User: The target is UPF0251 protein KKB31_06295.

Target sequence: MPRPCIRRRIRGNPSSHYFKPAGIPKRKLEESLLSEDEFEAIRLIDYENLPQEKAASRMQISQPTLSRILKSARNKLAEAIIKGKVIKIEKSN

Starting minibinder: SYSEAELLRMVDEIIDRVAPYISPRTARNLRRRGRRAVRRGVPRMIELIPASYRIVRAFANEPESEEKKERMVEIASAFRGVLDDQ

Structure prediction before any mutation:
Amino acid sequence: MPRPCIRRRIRGNPSSHYFKPAGIPKRKLEESLLSEDEFEAIRLIDYENLPQEKAASRMQISQPTLSRILKSARNKLAEAIIKGKVIKIEKSN
Amino acid sequence: SYSEAELLRMVDEIIDRVAPYISPRTARNLRRRGRRAVRRGVPRMIELIPASYRIVRAFANEPESEEKKERMVEIASAFRGVLDDQ
Repeated sequence: MPRPCIRRRIRGNPSSHYFKPAGIPKRKLEESLLSEDEFEAIRLIDYENLPQEKAASRMQISQPTLSRILKSARNKLAEAIIKGKVIKIEKSN
Repeated sequence: SYSEAELLRMVDEIIDRVAPYISPRTARNLRRRGRRAVRRGVPRMIELIPASYRIVRAFANEPESEEKKERMVEIASAFRGVLDDQ
């Protein structure tokens, strides 16, 4: 059962929850998981270009918390690109 | 391994390819910082650049799509992450 507290769905819908390097069979690839908050932070800041203050307010978190989430998300993306890992995005319920 | 000149050219092409999907200010910032990181020999940037270059080349002739936009933004985000950590 979903939690009784209804939260707004994270507004971004990724076109895919699964991004893989070309030419490598899926079962041989390591995976990097972006949490819902990590995906949303990238979407608001790097895709939509919102100021951090506005993005933090929309996500109902502090700016320092947003900064830590962005750092984690960006590092995961860099690692996935460098090492050829699958990028998976956490599904919401 | 790639020479400094080759890495600088790759940075420029990577930024040119992602620029339509990010703000002009962000594109200028990433280019300047990326080129500086190459000259300073920042190890993670030296690794990230050729890997990113292959991706932008793979998408060079692809039509516009949400997947292409997401991939170009992911590259820009990865650059930001590595550059912010130096």

Reply: Every structure and outcome here is predicted, and none comes from a binding measurement.

User: The first candidate swaps E70Y and R80K in the binder's helix 4. E70 hydrogen-bonds to target S15, while R80 forms a salt bridge with target D46 and lies against target R74. What happens?

Reply: It is a much better predicted binder and becomes the reference, the best design so far, on which further swaps are made. Y70 packs against target Y47, and K80 keeps the salt bridge. Binder R44 gains a hydrogen bond to target N75, while binder K69 loses one to target Y47. Aromatic packing may be worth more than the old polar contact, though the two swaps share the credit.

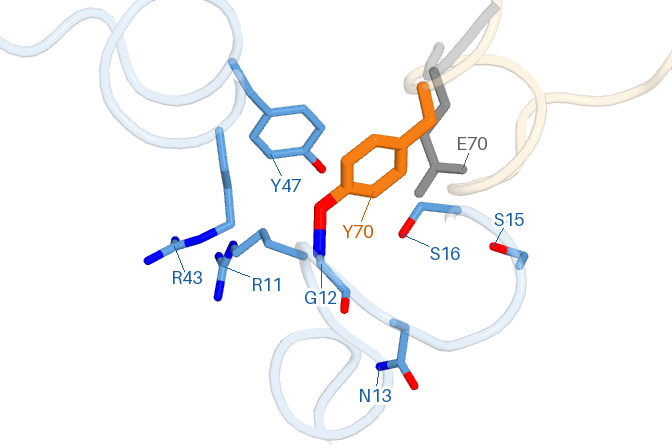
E70Y near target S15, R43 and Y47, with the old side chain gray, the new one orange and target residues blue. Dashes in these pictures mark polar contacts in a single prediction; a bond that most other predictions lack is treated as absent in the text.

User: What about S52A in helix 3 with K69E in helix 4? S52 grazes target I81, and K69 grazes target Y47.

Reply: The candidate is predicted to bind much worse, with no reliable placement on the target. Such light contacts explain little, although E69 may put an unwelcome negative charge near target D46.

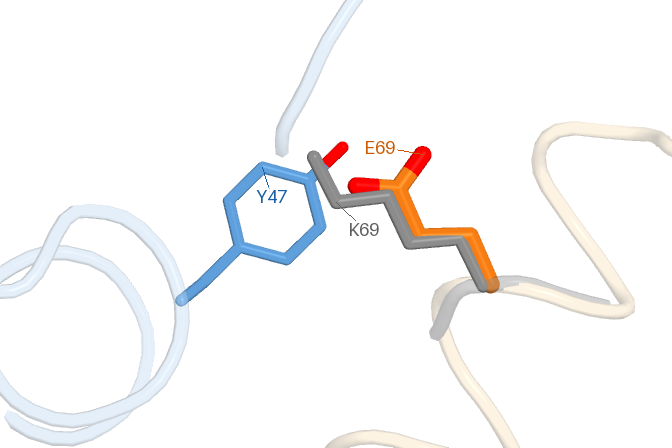
K69E overlaid on the reference's pose, beside target Y47.

User: Suppose helix 3 takes E47M and S52M. E47 rests against target I82, and S52 is just within reach of target I81.

Reply: These swaps are predicted to impair binding severely, leaving the docking uncertain. Methionine might seem suited to isoleucine neighbors, but the extra bulk at 52 could crowd the helix. Neither swap can be singled out.

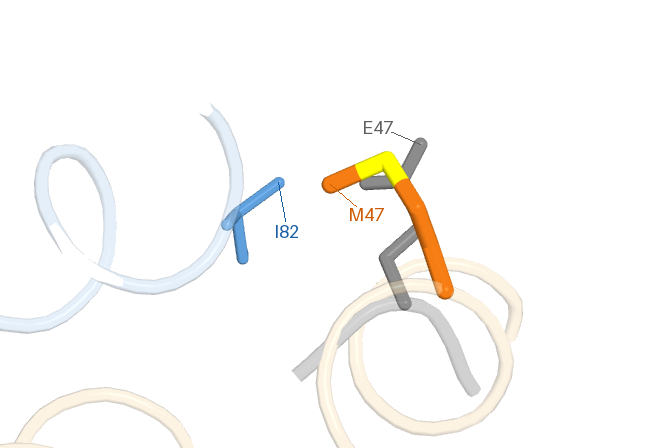
E47M overlaid on the reference's pose, beside target I82.

User: How do L48W and R71I fare? Binder L48 packs against target I81 and I82, and binder R71 hydrogen-bonds to the backbone of target Y18.

Reply: The modelled interaction gets much weaker, and no dependable pose emerges. Tryptophan may be too large for the leucine's place, and isoleucine's side chain cannot make the arginine's hydrogen bond.

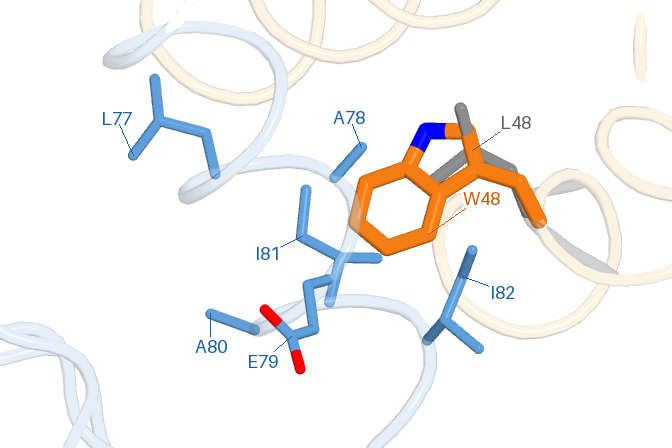
L48W overlaid on the reference's pose, near target A78, I81 and I82.

User: And G34L alone? This glycine in helix 2 has no consistent contact with the target.

Reply: That gives a far poorer predicted binder, whose position on the target is unresolved. Interface contacts do not account for it. Perhaps leucine crowds the binder's own helices where only a tiny residue fits.

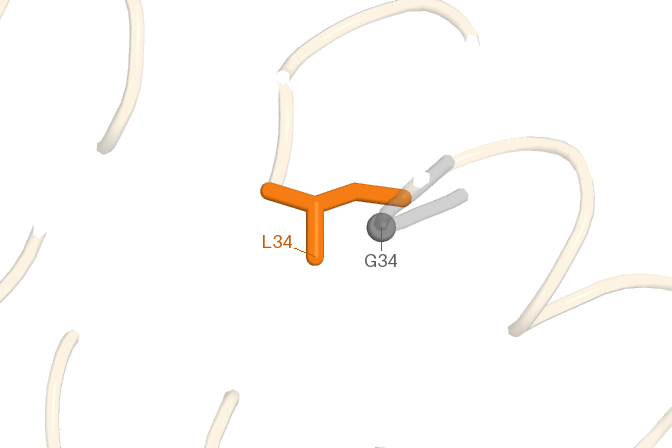
G34L, with no target residue close enough to be drawn.

User: Take F59M with R71F. F59, in helix 3, makes no lasting target contact, and R71 has its bond to the backbone of target Y18.

Reply: This pair is predicted to improve binding, and the reference now carries both swaps. F71 lies against target H17 and Y18, while M59 still has no regular partner on the target. The ring may sit well on that loop, but an indirect effect of M59 is also possible.

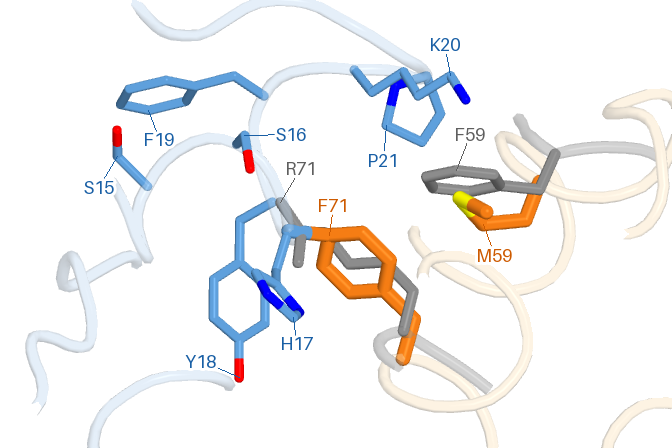
R71F and F59M, with target H17, Y18 and F19 shown.

User: What do P43K and D85N do? P43, in helix 3, does not steadily touch the target. D85, in helix 4, makes a salt bridge with target K71 and a hydrogen bond to target N75.

Reply: Predicted binding is about the same, so the reference stays. K43 gains no stable contact, and N85 only brushes target K71. The lost polar bonds probably contribute little, as is common where water can replace them.

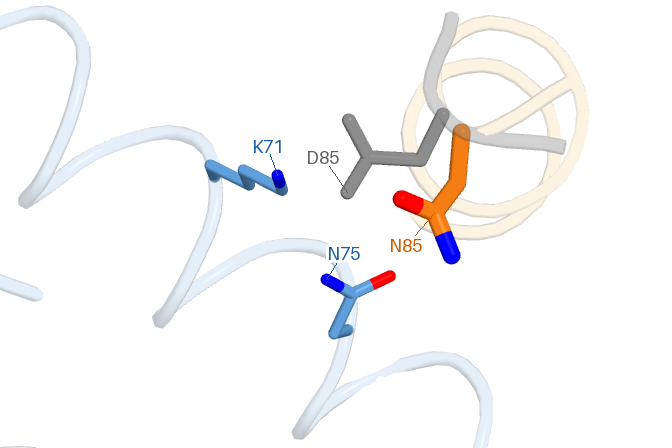
D85N beside target K71 and N75.

User: Consider R44F with F71I. R44, in helix 3, lightly touches target N75, A78, E79 and I82, and F71 rests on target H17 and Y18.

Reply: The result is a much poorer predicted binder. F44 merely skims target I82, I71 shifts to target F19, and binder K80 loses its salt bridge to target D46. A rigid ring may suit the partly polar surroundings of 44 badly, or the branched isoleucine may fit the loop poorly.

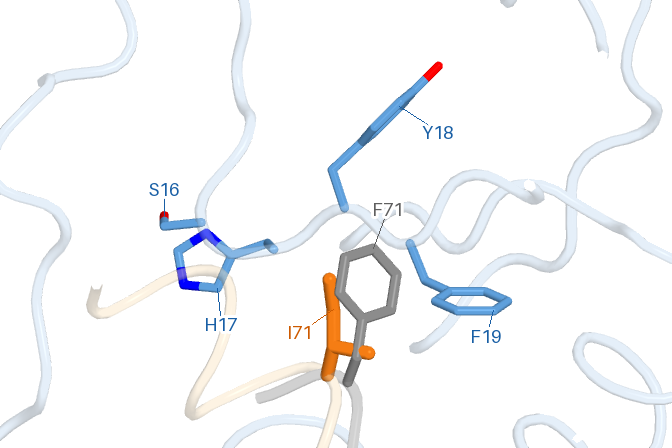
F71I near target H17, Y18 and F19.

User: How about E74R and G81N, both in helix 4? E74 packs against target L77, and G81 just reaches target R74 and N75.

Reply: The candidate is predicted to bind far worse and has no convincing docked arrangement. Arginine would bring a long, charged side chain to a hydrophobic surface, and asparagine may need room that glycine did not. Either could be responsible.

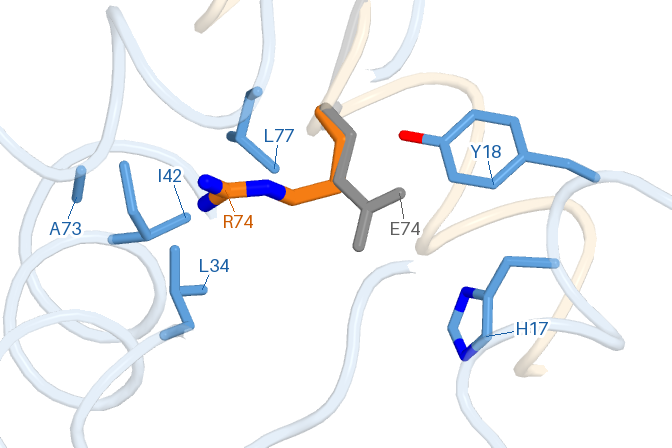
E74R overlaid on the reference's pose, near target Y18, I42 and L77.

User: What if S23K accompanies L48N? S23 sits in a binder loop without a regular target contact, and L48 covers target I81 and I82.

Reply: The modelled interaction weakens sharply, and the pose becomes unreliable. A polar asparagine is probably a poor partner for two isoleucines. With L48W, this suggests that both size and hydrophobicity matter at 48, although neither swap appears alone.

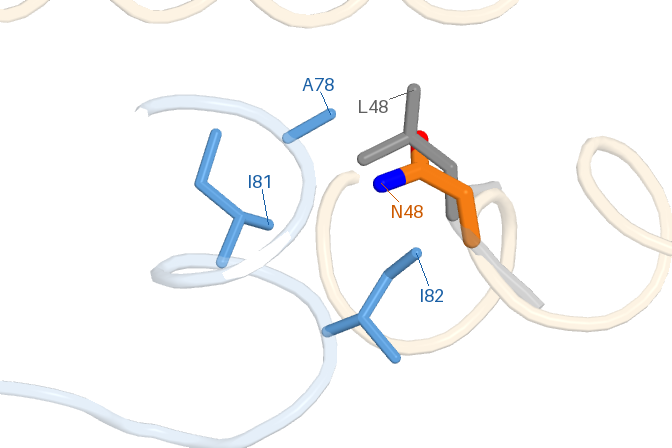
L48N overlaid on the reference's pose, near target A78, I81 and I82.

User: Now take F71Y and S77P. Binder F71 contacts target H17 and Y18, and binder S77 hydrogen-bonds to target D46.

Reply: Together they are predicted to impair binding greatly, with no clear placement. Proline lacks the backbone hydrogen that a helix needs, so it likely distorts helix 4. That leaves little to conclude about tyrosine at 71.

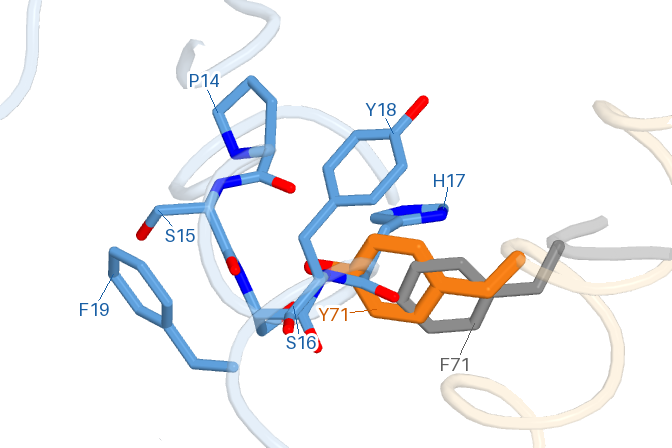
F71Y overlaid on the reference's pose, near target H17, Y18 and F19.

User: What comes of R44Q and E67F? R44 has its light contacts from target N75 to I82, and E67, in helix 4, grazes target H17.

Reply: This candidate is a far poorer predicted binder, and where it docks is uncertain. The old contacts are too faint to explain that. Like R44F, it removes the arginine, which hints at a role for R44 without isolating it.

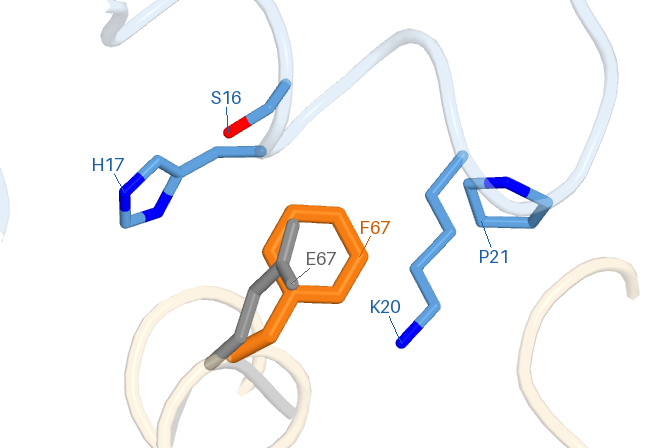
E67F overlaid on the reference's pose, near target H17, K20 and P21.

User: And E47M with A58I, both in helix 3? E47 leans on target I82, whereas A58 has no persistent target contact.

Reply: It is predicted to bind much worse. M47 still meets target I82, I58 brushes target A22 and G23, and binder S77 now packs against target D46. These contacts give no clear cause. Both candidates with E47M lose ground, but each also enlarges a small residue in the same helix.

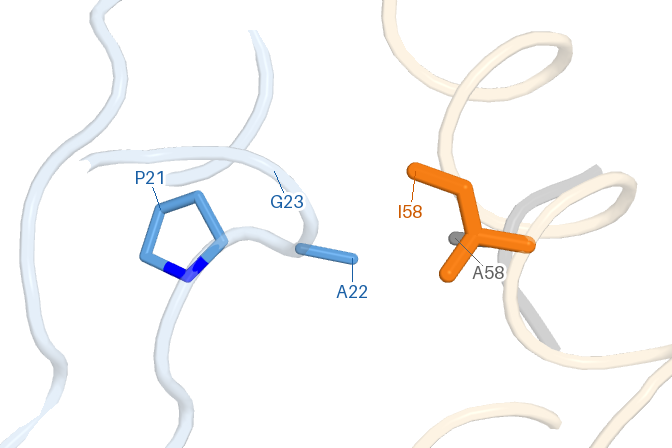
A58I near target P21, A22 and G23.

User: What does E74F do alone? The binder's glutamate lies against target L77.

Reply: The modelled interaction gets stronger, and F74 joins the reference. Its ring packs among target F19, F39, I42, L77 and I87. Binder E67 and Y70 also gain contact with target F19, and binder R44 with target I82. Phenylalanine likely fills a hydrophobic pocket that suits neither glutamate nor arginine, and this gain belongs to one swap.

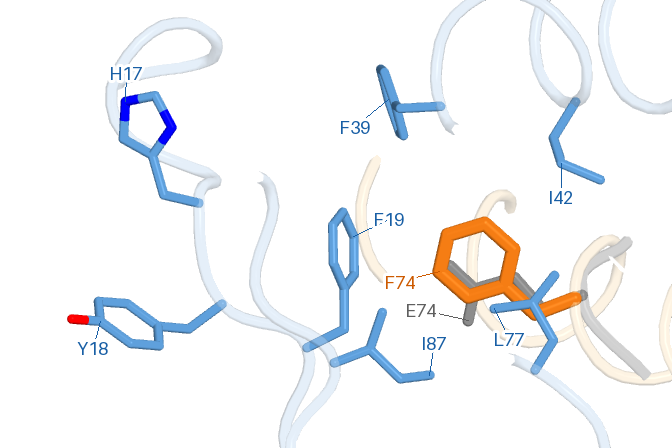
E74F among target F19, F39, I42, L77 and I87.

User: How does S77Y fare alone? The binder's serine hydrogen-bonds to target D46.

Reply: It makes a much poorer predicted binder. Y77 presses against target D46 and R74, and binder A58 meets target A22. Meanwhile binder V73 loses contact with target Y47, and binder K80 loses its salt bridge. The ring is probably too large and displaces helix 4.

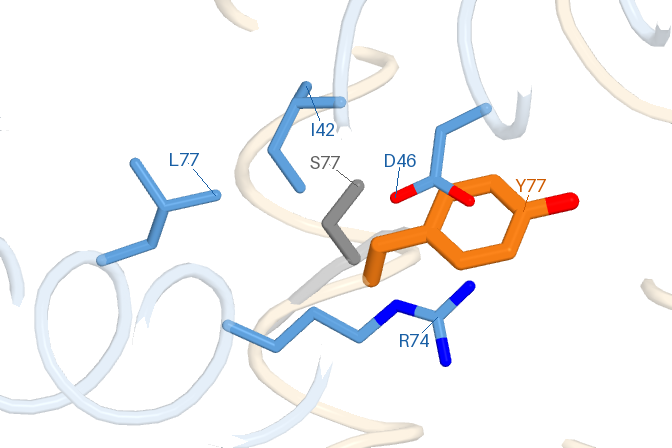
S77Y near target I42, D46, R74 and L77.

User: What about E47Q and K69R? In the reference, E47 packs against target I82 and K69 against target Y47.

Reply: Predicted binding hardly changes, and the reference is kept. Both new residues retain those partners, while binder A58 gains target A22 and binder R44 leaves target I82. Similar shapes seem to suffice, with no evident need for a negative charge at 47.

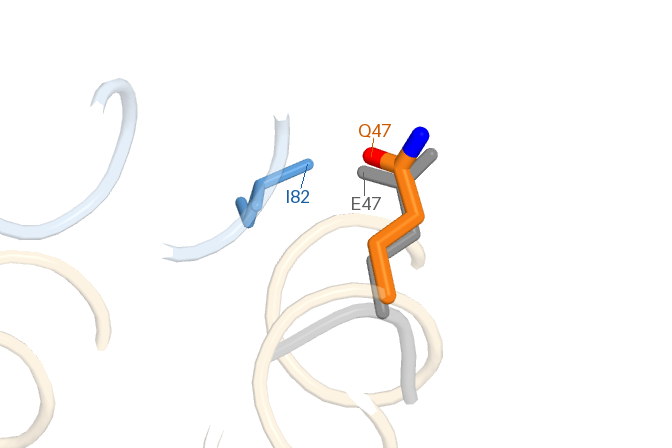
E47Q beside target I82.

User: Suppose the swaps are S77A and K80A. S77 hydrogen-bonds to target D46, and K80 forms a salt bridge with it while lying against the like-charged target R74.

Reply: The modelled interaction is about as strong as before, so the reference stands. A77 touches target D46, A80 touches target R74, and binder R44 slips off target I82. Both polar bonds appear dispensable, though removing repulsion from target R74 may offset their loss. This suggests that tyrosine's problem at 77 is bulk rather than a missing bond.

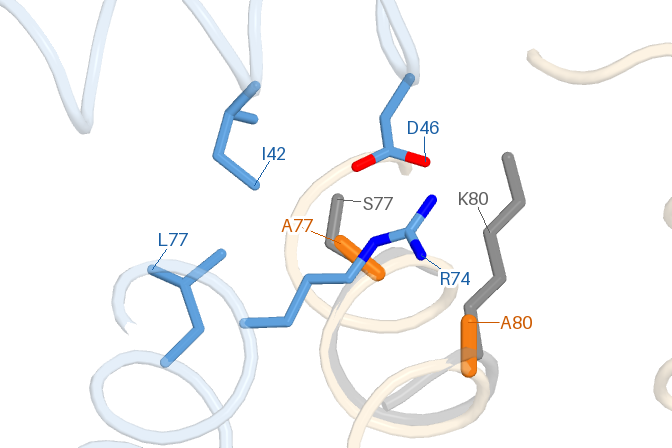
S77A and K80A near target D46, R74 and L77.

User: And E66Q with F71Q in helix 4? E66 grazes target Y47, and F71 now packs against target F19, K20 and P21.

Reply: The candidate is predicted to bind about equally well and does not replace the reference. Q66 brushes target N13 and Y47, and Q71 hydrogen-bonds to the backbone of target K20. That bond may compensate for the lost packing, so a ring at 71 seems optional once F74 is present.

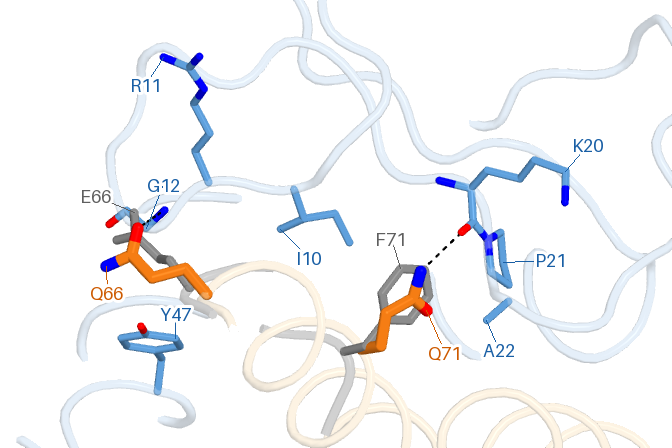
F71Q and E66Q, with target K20, P21 and Y47 shown.

User: Which design is best overall, and what does this target want from a binder?

Reply: The best carries F59M, E70Y, R71F, E74F and R80K. It is a far better predicted binder than the start, with a confidently modelled interface.

Its sequence is: SYSEAELLRMVDEIIDRVAPYISPRTARNLRRRGRRAVRRGVPRMIELIPASYRIVRAMANEPESEEKKYFMVFIASAFKGVLDDQ

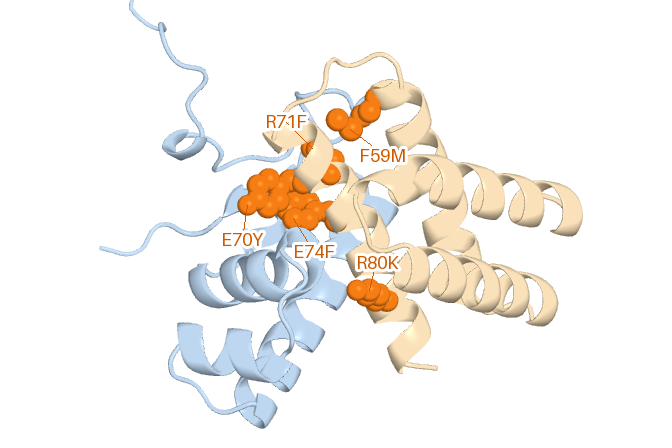
The whole final complex, with the target pale blue, the binder pale orange and side chains that differ from the start as orange spheres.

The predictions favor hydrophobic packing from helix 4. The clearest case is phenylalanine at binder position 74, in the pocket of target F19, F39, I42, L77 and I87. Beside it, binder Y70 covers target F19, F39, R43 and Y47, and binder V73 and A78 add close contacts. Position 71 accepts phenylalanine or glutamine against the target loop, while 77 needs a small residue such as serine or alanine.

On helix 3, binder L48, A51 and I55 cover target I81, with L48 also reaching target I82. A medium-sized hydrophobic residue looks best at 48, and R44 seems worth keeping. Position 47 tolerates glutamate or glutamine, and 69 lysine or arginine. The salt bridges from binder K80 and D85 each appear expendable.

The predictions argue against bulk at binder positions 34 and 77. More tentatively, since these swaps come in pairs, they also disfavor proline within helix 4, charge at 74, isoleucine at 71, glutamate at 69, methionine at 47, tryptophan or asparagine at 48, and larger residues at 52, 58 and 81.